# Side-chain substitutions in a minibinder against an archaeal CRISPR-associated protein

A binder at this site on an archaeal CRISPR-associated protein had to accommodate nonpolar side chains, glycine-rich loops with exposed backbone, and scattered charges. Covering nonpolar surface releases water favorably, but burying a polar group is costly unless it finds a new partner.

Target sequence: MAELIACLSTGKGTWGHVARLMQDQEWTKIYLITNDYGKENFNSNDKTELINVNMGQGLIELRDEIKEKLGKRIQESEVAVNFVSGTGKEHMALMSALLKLGIGIRFLALTKDGVEEV

Starting binder sequence: SNEIRRIIAMFIKFDLKVLMSIVPLSEENEKIAEKVKEALEAGDLQKAIDLMIELVESAMEDVYKYGHDEDILDYLQNMKENLKYYREELNQ

Co-folded model of the target and the binder:
Amino acid sequence: MAELIACLSTGKGTWGHVARLMQDQEWTKIYLITNDYGKENFNSNDKTELINVNMGQGLIELRDEIKEKLGKRIQESEVAVNFVSGTGKEHMALMSALLKLGIGIRFLALTKDGVEEV
Amino acid sequence: SNEIRRIIAMFIKFDLKVLMSIVPLSEENEKIAEKVKEALEAGDLQKAIDLMIELVESAMEDVYKYGHDEDILDYLQNMKENLKYYREELNQ
Repeated sequence: MAELIACLSTGKGTWGHVARLMQDQEWTKIYLITNDYGKENFNSNDKTELINVNMGQGLIELRDEIKEKLGKRIQESEVAVNFVSGTGKEHMALMSALLKLGIGIRFLALTKDGVEEV
Repeated sequence: SNEIRRIIAMFIKFDLKVLMSIVPLSEENEKIAEKVKEALEAGDLQKAIDLMIELVESAMEDVYKYGHDEDILDYLQNMKENLKYYREELNQ
């Protein structure tokens, strides 16, 4: 089984990259860490859950919210992640949350040849 | 904290690999990339971040001047902003 996690926040064209990640392979589940705008405006699918979080929180509070919400949902011991969309705070919060959940992390990079594992 | 430093080191490494895969680097920028790697190996995260920001800015100038790929420029702008955030966190 393969689960994908990415941030989806309002950004300058990064939503196309997120959509590309979602189409890269047959994911069994996709979790997008997002805000009200993303939840209202991103076209989802039946494998994707948009997880709304308070992006205005400090780093620790944001990490704790992400940890709680992902901890209820992730089924696998290892997930694929990408950090193309989102702010540095969001990225640090997500990474810290996954580490504290004890989940293995596969980094996916967007390259000119497609999405590749780093 | 040591956790924060480890996370920042991972993002610098990730960002460097992404940058090198999406932007052909000039000879000058390849030398900066090697200095980033050396700073990471030495555990000097402040130097690594400063050099990485310099590299991203130089790559953005090259893409703007010679390529006009707006998707790559947007990607690099987000990378630069995030590196500046990591630098702030490192200094707290």

The 92-residue binder met the target through helices 1 and 4. All structures and binding effects were computed estimates that would require experimental confirmation. Each design added substitutions to the best sequence so far, called the working design. Substituted residues always belong to the binder, and the partners they contact belong to the target.

## The ends of helix 1 and the target's Met92 helix

Design 1 changed Val18 to Ile, Ser21 to Glu and Tyr86 to Trp. Val18 had grazed target Ala109, Ser21 had rested on Thr111, and Tyr86 had covered Gly88 and Met92. These substitutions were expected to weaken the complex and were dropped. Ile18 fitted against Ala109, but Glu21 lay near the like-charged target Glu116. Trp86 only skimmed its partners, and binder Ile4, Phe11 and Tyr85 lost their packing against target Met92. Repulsion and looser packing may both have contributed.

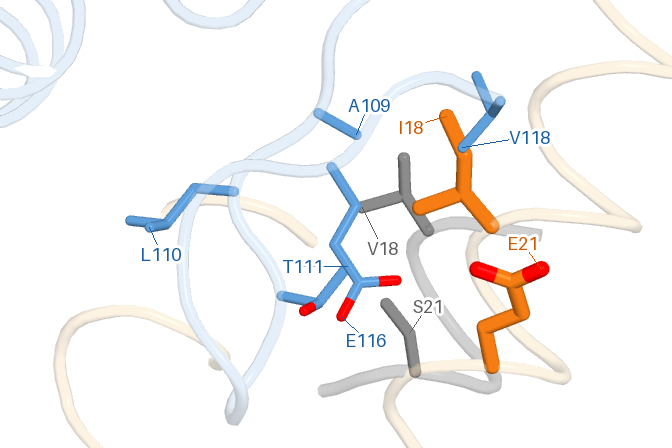
Ser21 to Glu and Val18 to Ile, with old side chains gray, new ones orange, and target residues including Ala109, Thr111 and Glu116 blue. Throughout, dashed lines are the polar contacts of just the one model drawn; a bond that most other predictions lack is treated as absent in the text.

Design 2 changed Ile4 to Ala, Ile7 to Ala and Asp71 to Glu. Ile4 had touched target Met92, Ile7 had touched Met95, Ser96 and Leu99, and Asp71 had lacked a stable partner. Predicted binding improved, and this became the working design. Both alanines made less contact, and Glu71 only brushed Gly13. Elsewhere, binder Ser21 gained a hydrogen bond to the target Lys112 backbone, and binder Asn78 one to target Thr10, suggesting a favorable shift in seating.

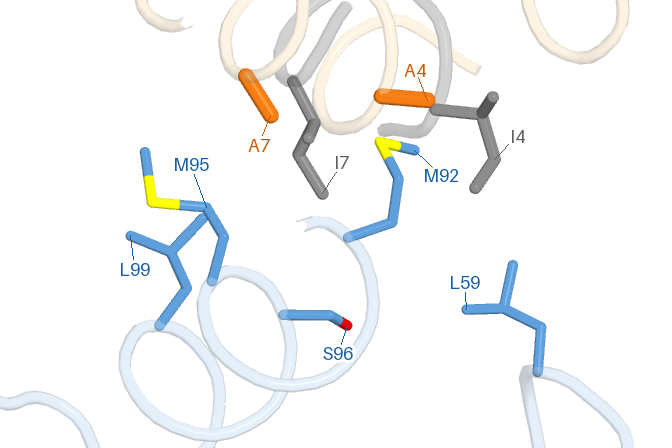
Ile7 to Ala and Ile4 to Ala beside target Met92, Met95, Ser96 and Leu99.

## The middle of helix 1 and target Phe83

Design 3 changed Phe14 to Arg, Glu71 to Gln and Tyr86 to Gln. Phe14 had nestled among target Asn82, Phe83, Val84, Ala109 and Val118. Glu71 had brushed Gly13, and Tyr86 had covered Gly88 and Met92 while hydrogen-bonding to His91. This variant was predicted to perform far worse than the working design and was dropped. No reliable bound arrangement emerged, so new contacts could not be assigned. Placing a charge in the largely nonpolar surroundings of position 14 was a plausible cause.

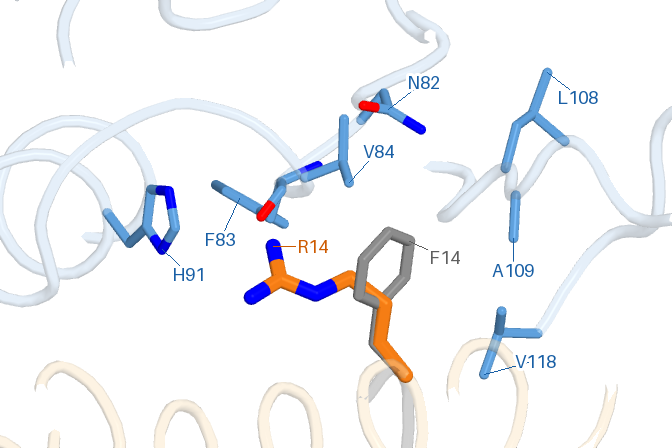
Phe14 to Arg, overlaid on the earlier design's pose, among target Asn82, Phe83, Val84 and Val118.

Design 4 changed Ala7 to Ile, Phe14 to Tyr and Tyr75 to Ile. Ala7 had touched target Met95, Phe14 the patch around Phe83, and Tyr75 both Thr14 and His17. The set was a predicted improvement for binding and was carried forward. Tyr14 hydrogen-bonded to target Asn82 and the backbone of Phe83 and Leu108, so its hydroxyl probably satisfied polar groups beside the ring. However, Ile7 also spread across Met92, Met95, Ser96 and Leu99, Ile75 met His17 and Val84, and binder Glu71 formed a salt bridge with target Arg20. No single substitution could be credited.

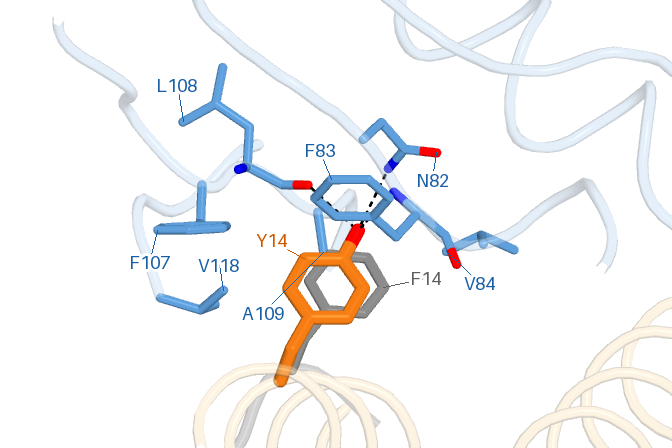
Phe14 to Tyr among target Asn82, Phe83, Phe107 and Leu108.

Design 5 changed Phe11 to Leu, binder Asn82 to Ala and Glu89 to Val. Phe11 had sat among target Phe83, His91, Met92 and Met95, the asparagine had hydrogen-bonded to the Gly86 and Gly88 backbone, and Glu89 had touched Met92. The substitutions were expected to strengthen the complex and entered the working design. Leu11 and Val89 kept their predecessors' partners, whereas Ala82 gave up the hydrogen bonds. Leucine may have fitted more easily, and valine may have suited a methionine neighbor better than a carboxylate did.

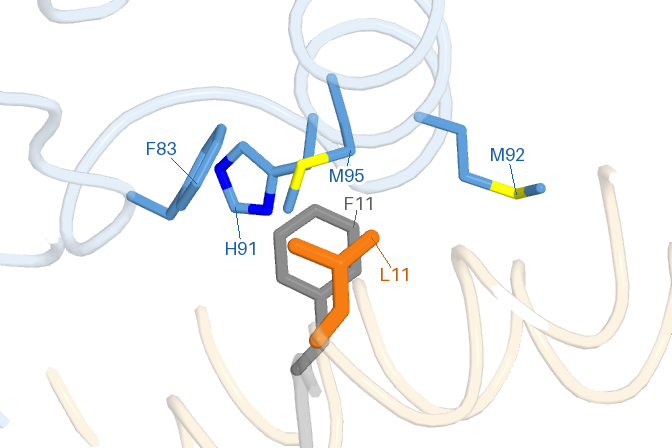
Phe11 to Leu among target Phe83, His91, Met92 and Met95.

## The rim and outer surface

Design 6 changed Ala33 to Val, Lys47 to Glu and Asp74 to Glu. Only Asp74, on helix 4, had a regular target partner, Gly13. Computed binding held, and the working design was retained. Glu74 kept the same charge and contact, while the other positions stayed off the interface.

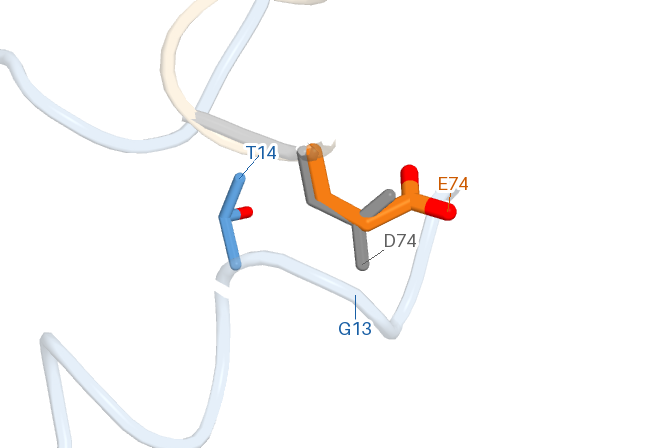
Asp74 to Glu beside target Gly13 and Thr14.

Design 7 changed Ser21 to Leu, Gln46 to Glu and Tyr64 to Arg. Ser21 had rested on target Thr111, and the two helix 3 residues had made no lasting contact. The variant was modelled as on par with the working design and was not adopted. Leu21 still reached only Thr111, so its added bulk apparently found little to cover.

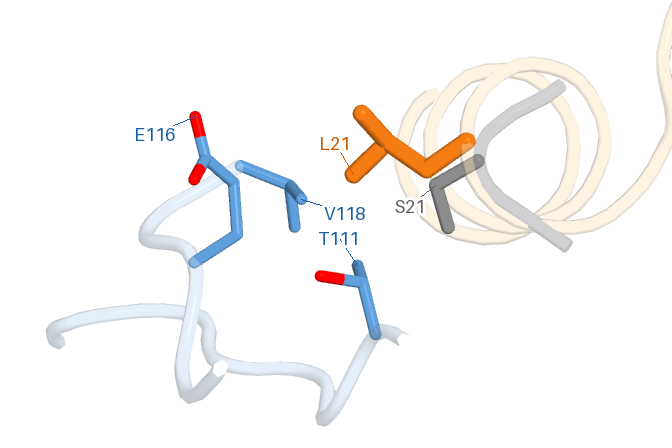
Ser21 to Leu near target Thr111, Glu116 and Val118.

## The Met92 helix and the interface margins

Design 8 changed Ala4 to Trp, Ile7 to Phe and Val89 to Trp. All three had bordered target Met92, with Ile7 extending to Met95, Ser96 and Leu99. The set was predicted to be neutral for binding and was left out. Both tryptophans reached target Leu59, Trp4 also met Ile60, and Phe7 lost Met92. The wider contact brought no evident benefit.

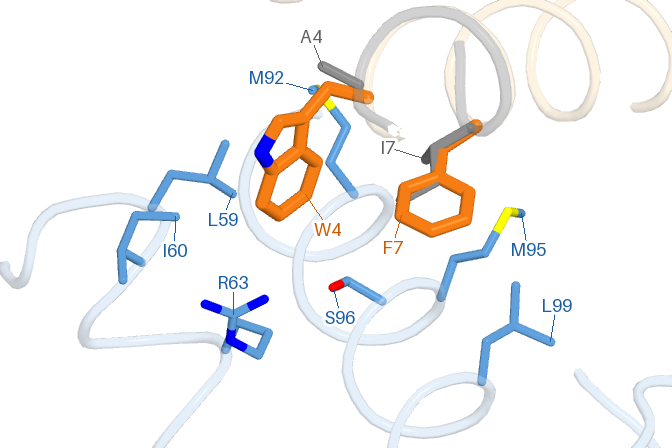
Ile7 to Phe and Ala4 to Trp near target Leu59, Ile60, Met92 and Met95.

Design 9 changed Glu3 to His, Ile7 to Leu and Tyr86 to Gln. Glu3 had bonded to target Ser96 and paired with Lys100, Ile7 had lain along the Met92 helix, and Tyr86 had engaged Gly88, His91 and Met92. The substitutions were expected to leave the complex about as stable and were not kept. His3 retained the Ser96 bond without the salt bridge, and Leu7 lost Leu99. Gln86 bonded to the Gly88 backbone, perhaps compensating for the lost His91 bond.

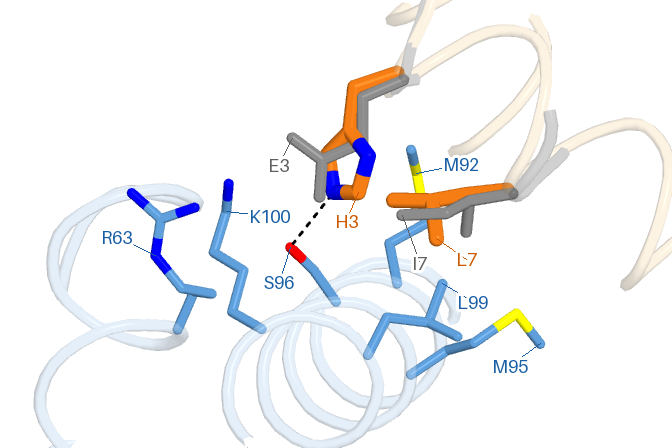
Ile7 to Leu and Glu3 to His near target Met95, Ser96, Leu99 and Lys100.

Design 10 changed Ile7 to Ser, Tyr85 to Asp and Val89 to Leu. Each had contacted target Met92, with Tyr85 also covering Gly88 and Lys89. Predicted binding held, leaving the working design in place. Ser7 hydrogen-bonded to Ser96, Asp85 bonded to the Gly88 backbone, and Leu89 reached Lys89. Together with a salt bridge from binder Glu3 to target Arg63, these contacts may have offset the lost packing.

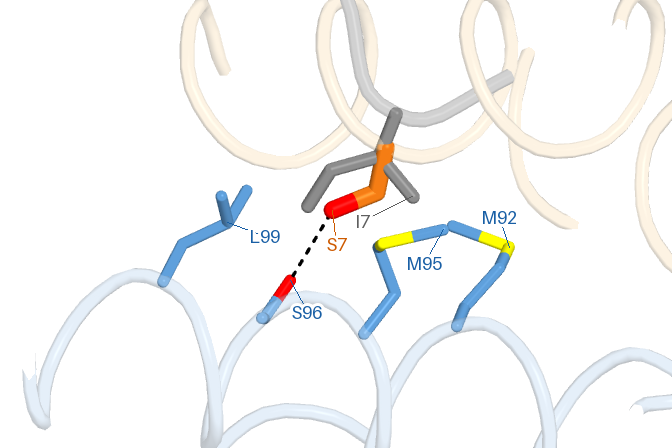
Ile7 to Ser beside target Met92, Met95, Ser96 and Leu99.

Design 11 changed Ala4 to Val, Glu41 to Lys and Asp74 to Glu. Ala4 had grazed target Met92, Asp74 had met Gly13, and Glu41 had lain off the interface. The variant was predicted to match the working design, which was retained. Its contacts were essentially the same.

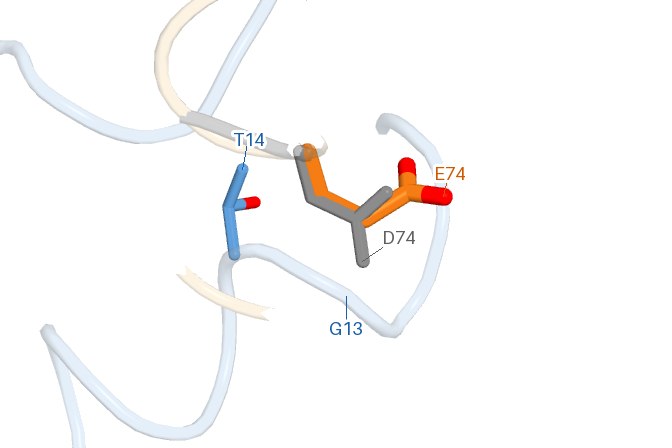
Asp74 to Glu next to target Gly13 and Thr14.

## The Phe83 patch and neighboring loops

Design 12 changed Leu11 to Met, Tyr14 to Val and Lys17 to Ser. Leu11 and Tyr14 had flanked target Phe83, and Lys17 had touched Val118. The set was computed to be neutral for binding and was not adopted. Met11 kept Phe83 and His91, and Ser17 kept Val118, but Val14 touched only Phe107 and made none of tyrosine's hydrogen bonds. The contacts did not explain this tolerance.

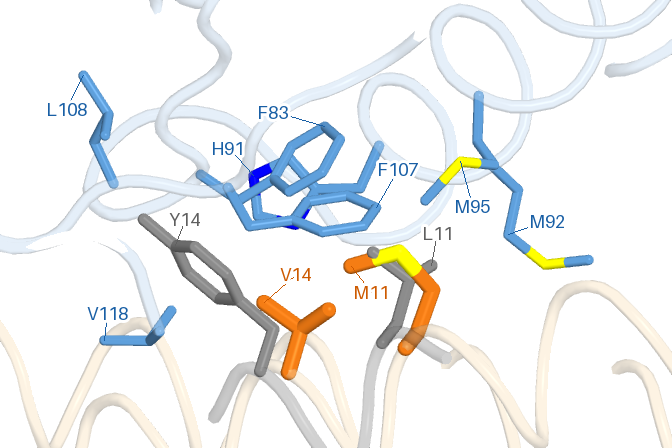
Tyr14 to Val and Leu11 to Met among target Phe83, His91, Met95 and Phe107.

Design 13 changed Glu3 to Asp, Leu11 to Ala and Val18 to Ala. Glu3 had engaged target Ser96 and Lys100, Leu11 had filled the space between Phe83 and the Met92 helix, and Val18 had skimmed Val84 and Ala109. The substitutions were expected to weaken the complex and were dropped. Asp3 kept only the salt bridge, Ala11 scarcely reached Met95, and Ala18 grazed Ala109. Unfilled space at position 11 was a likely, though not isolated, cause.

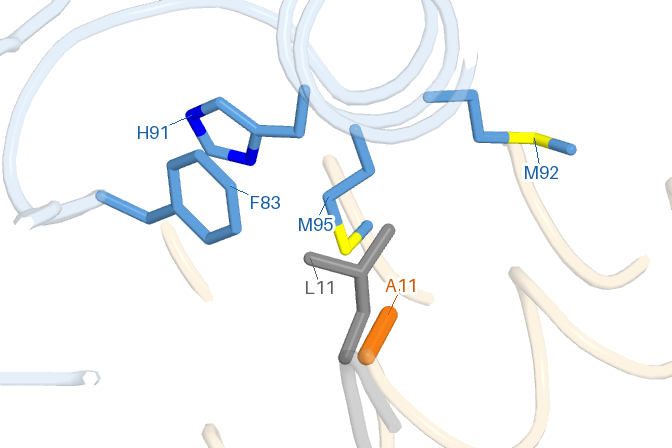
Leu11 to Ala among target Phe83, His91, Met92 and Met95.

Design 14 changed Leu11 to Pro, Asp74 to Thr and Ala82 to Arg. Leu11 had occupied that same space, Asp74 had met target Gly13, and Ala82 had lightly touched Gly88 and His91. Predicted binding worsened greatly, and the variant was set aside. Pro11 kept only Phe83 and Met95, Thr74 stayed on Gly13, and Arg82 bonded to the Gly86 backbone. Binder Glu3, Ile7 and Met10 all lost contacts, suggesting that proline, which lacks a backbone hydrogen-bond donor, had distorted helix 1.

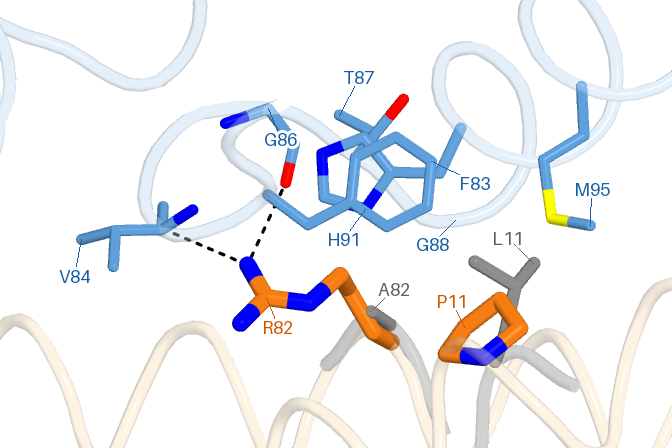
Ala82 to Arg and Leu11 to Pro near target Phe83, Gly86, His91 and Met95.

Design 15 changed Ser21 to Ala, Asp74 to Ser and Ala82 to Asn. These had respectively bordered target Thr111, Gly13, and Gly88 with His91. The variant was modelled as level with the working design and was not kept. Ala21 and Ser74 retained their partners. Binder Asn82 regained its bonds to the target backbone while binder Tyr86 lost its bond to target His91, possibly an even exchange.

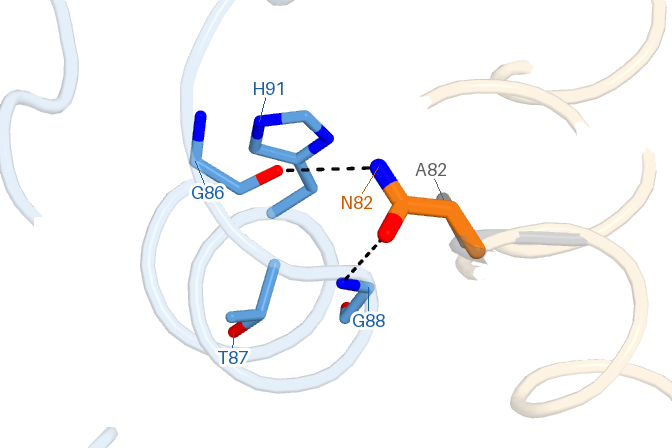
Ala82 to Asn beside target Gly86, Thr87, Gly88 and His91.

Design 16 changed Arg6 to Met, Ser21 to Ala and Pro24 to Asp. Only Ser21 had a persistent partner, target Thr111. The set was a neutral change for predicted binding, and the working design stood. Met6 brushed Leu99, Ala21 kept Thr111, and Asp24 stayed unengaged in its loop, so the interface changed little.

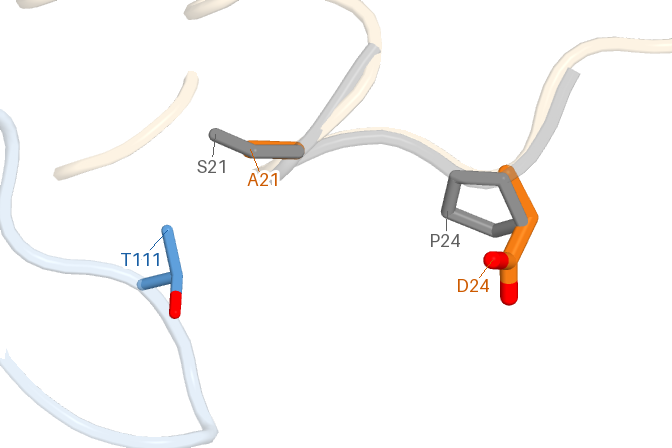
Ser21 to Ala and Pro24 to Asp, shown with target Thr111.

Design 17 changed Tyr14 to His, Lys17 to Glu and Ala82 to Arg. Tyr14 had bonded to target Asn82, Phe83 and Leu108, Lys17 had touched Val118, and Ala82 had grazed Gly88 and His91. The substitutions were expected to weaken the complex and were dropped. Of those bonds, His14 kept only the one to Phe83, while Glu17 stayed on Val118. Arg82 bonded to the target loop backbone and His91, and binder Tyr86 lost its His91 bond. The cost of burying polar histidine or charged arginine may have outweighed the new bonds.

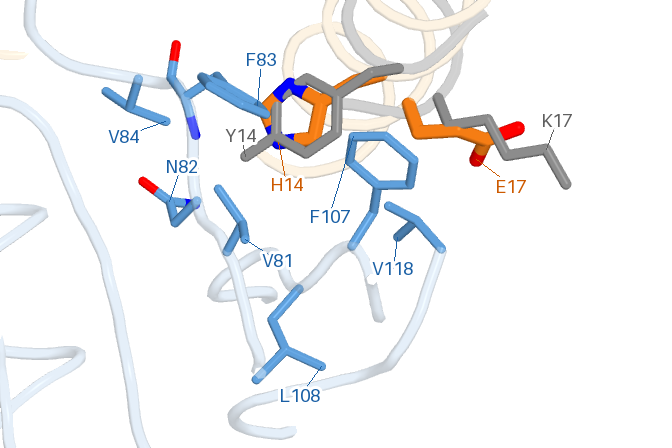
Tyr14 to His and Lys17 to Glu near target Asn82, Phe83, Phe107 and Val118.

## The whole interface

Design 5 was the best overall and was predicted to bind far better than the start. It carried Ile4 to Ala, Phe11 to Leu, Phe14 to Tyr, Asp71 to Glu, Tyr75 to Ile, Asn82 to Ala and Glu89 to Val.

Final binder sequence: SNEARRIIAMLIKYDLKVLMSIVPLSEENEKIAEKVKEALEAGDLQKAIDLMIELVESAMEDVYKYGHDEEILDILQNMKEALKYYREVLNQ

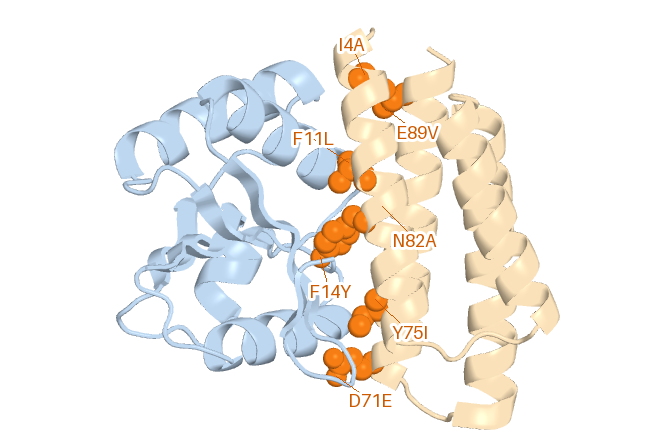
The final complex, with the target pale blue, the binder pale orange, and side chains that differ from the start as orange spheres.

Because substitutions came in groups, preferences at single positions remained inferences. On binder helix 1, the predictions favored a sizable nonpolar residue such as leucine at position 11, against target Phe83, His91, Met92 and Met95. At position 14 they favored tyrosine, which combined packing with hydrogen bonds to the target backbone, although nonpolar valine was tolerated. Binder Ile7 covered the Met92 helix, but positions 4 and 7 accepted widely differing sizes.

On binder helix 4, the favored arrangement placed an acidic residue at 71 near target Arg20, isoleucine at 75 against His17 and Val84, and a nonpolar residue at 89 on Met92. Binder Asn78, never varied, bonded to the target loop backbone. Tyrosines at 85 and 86 covered target Gly88 and Met92, though polar replacements that bonded to Gly88 were tolerated, and alanine or asparagine served at 82.

The predictions disfavored designs with alanine or proline at binder position 11, arginine or histidine at 14, arginine at 82, or glutamate at 21 together with tryptophan at 86. Extra bulk at the margins and changes on the outer surface offered no predicted gain.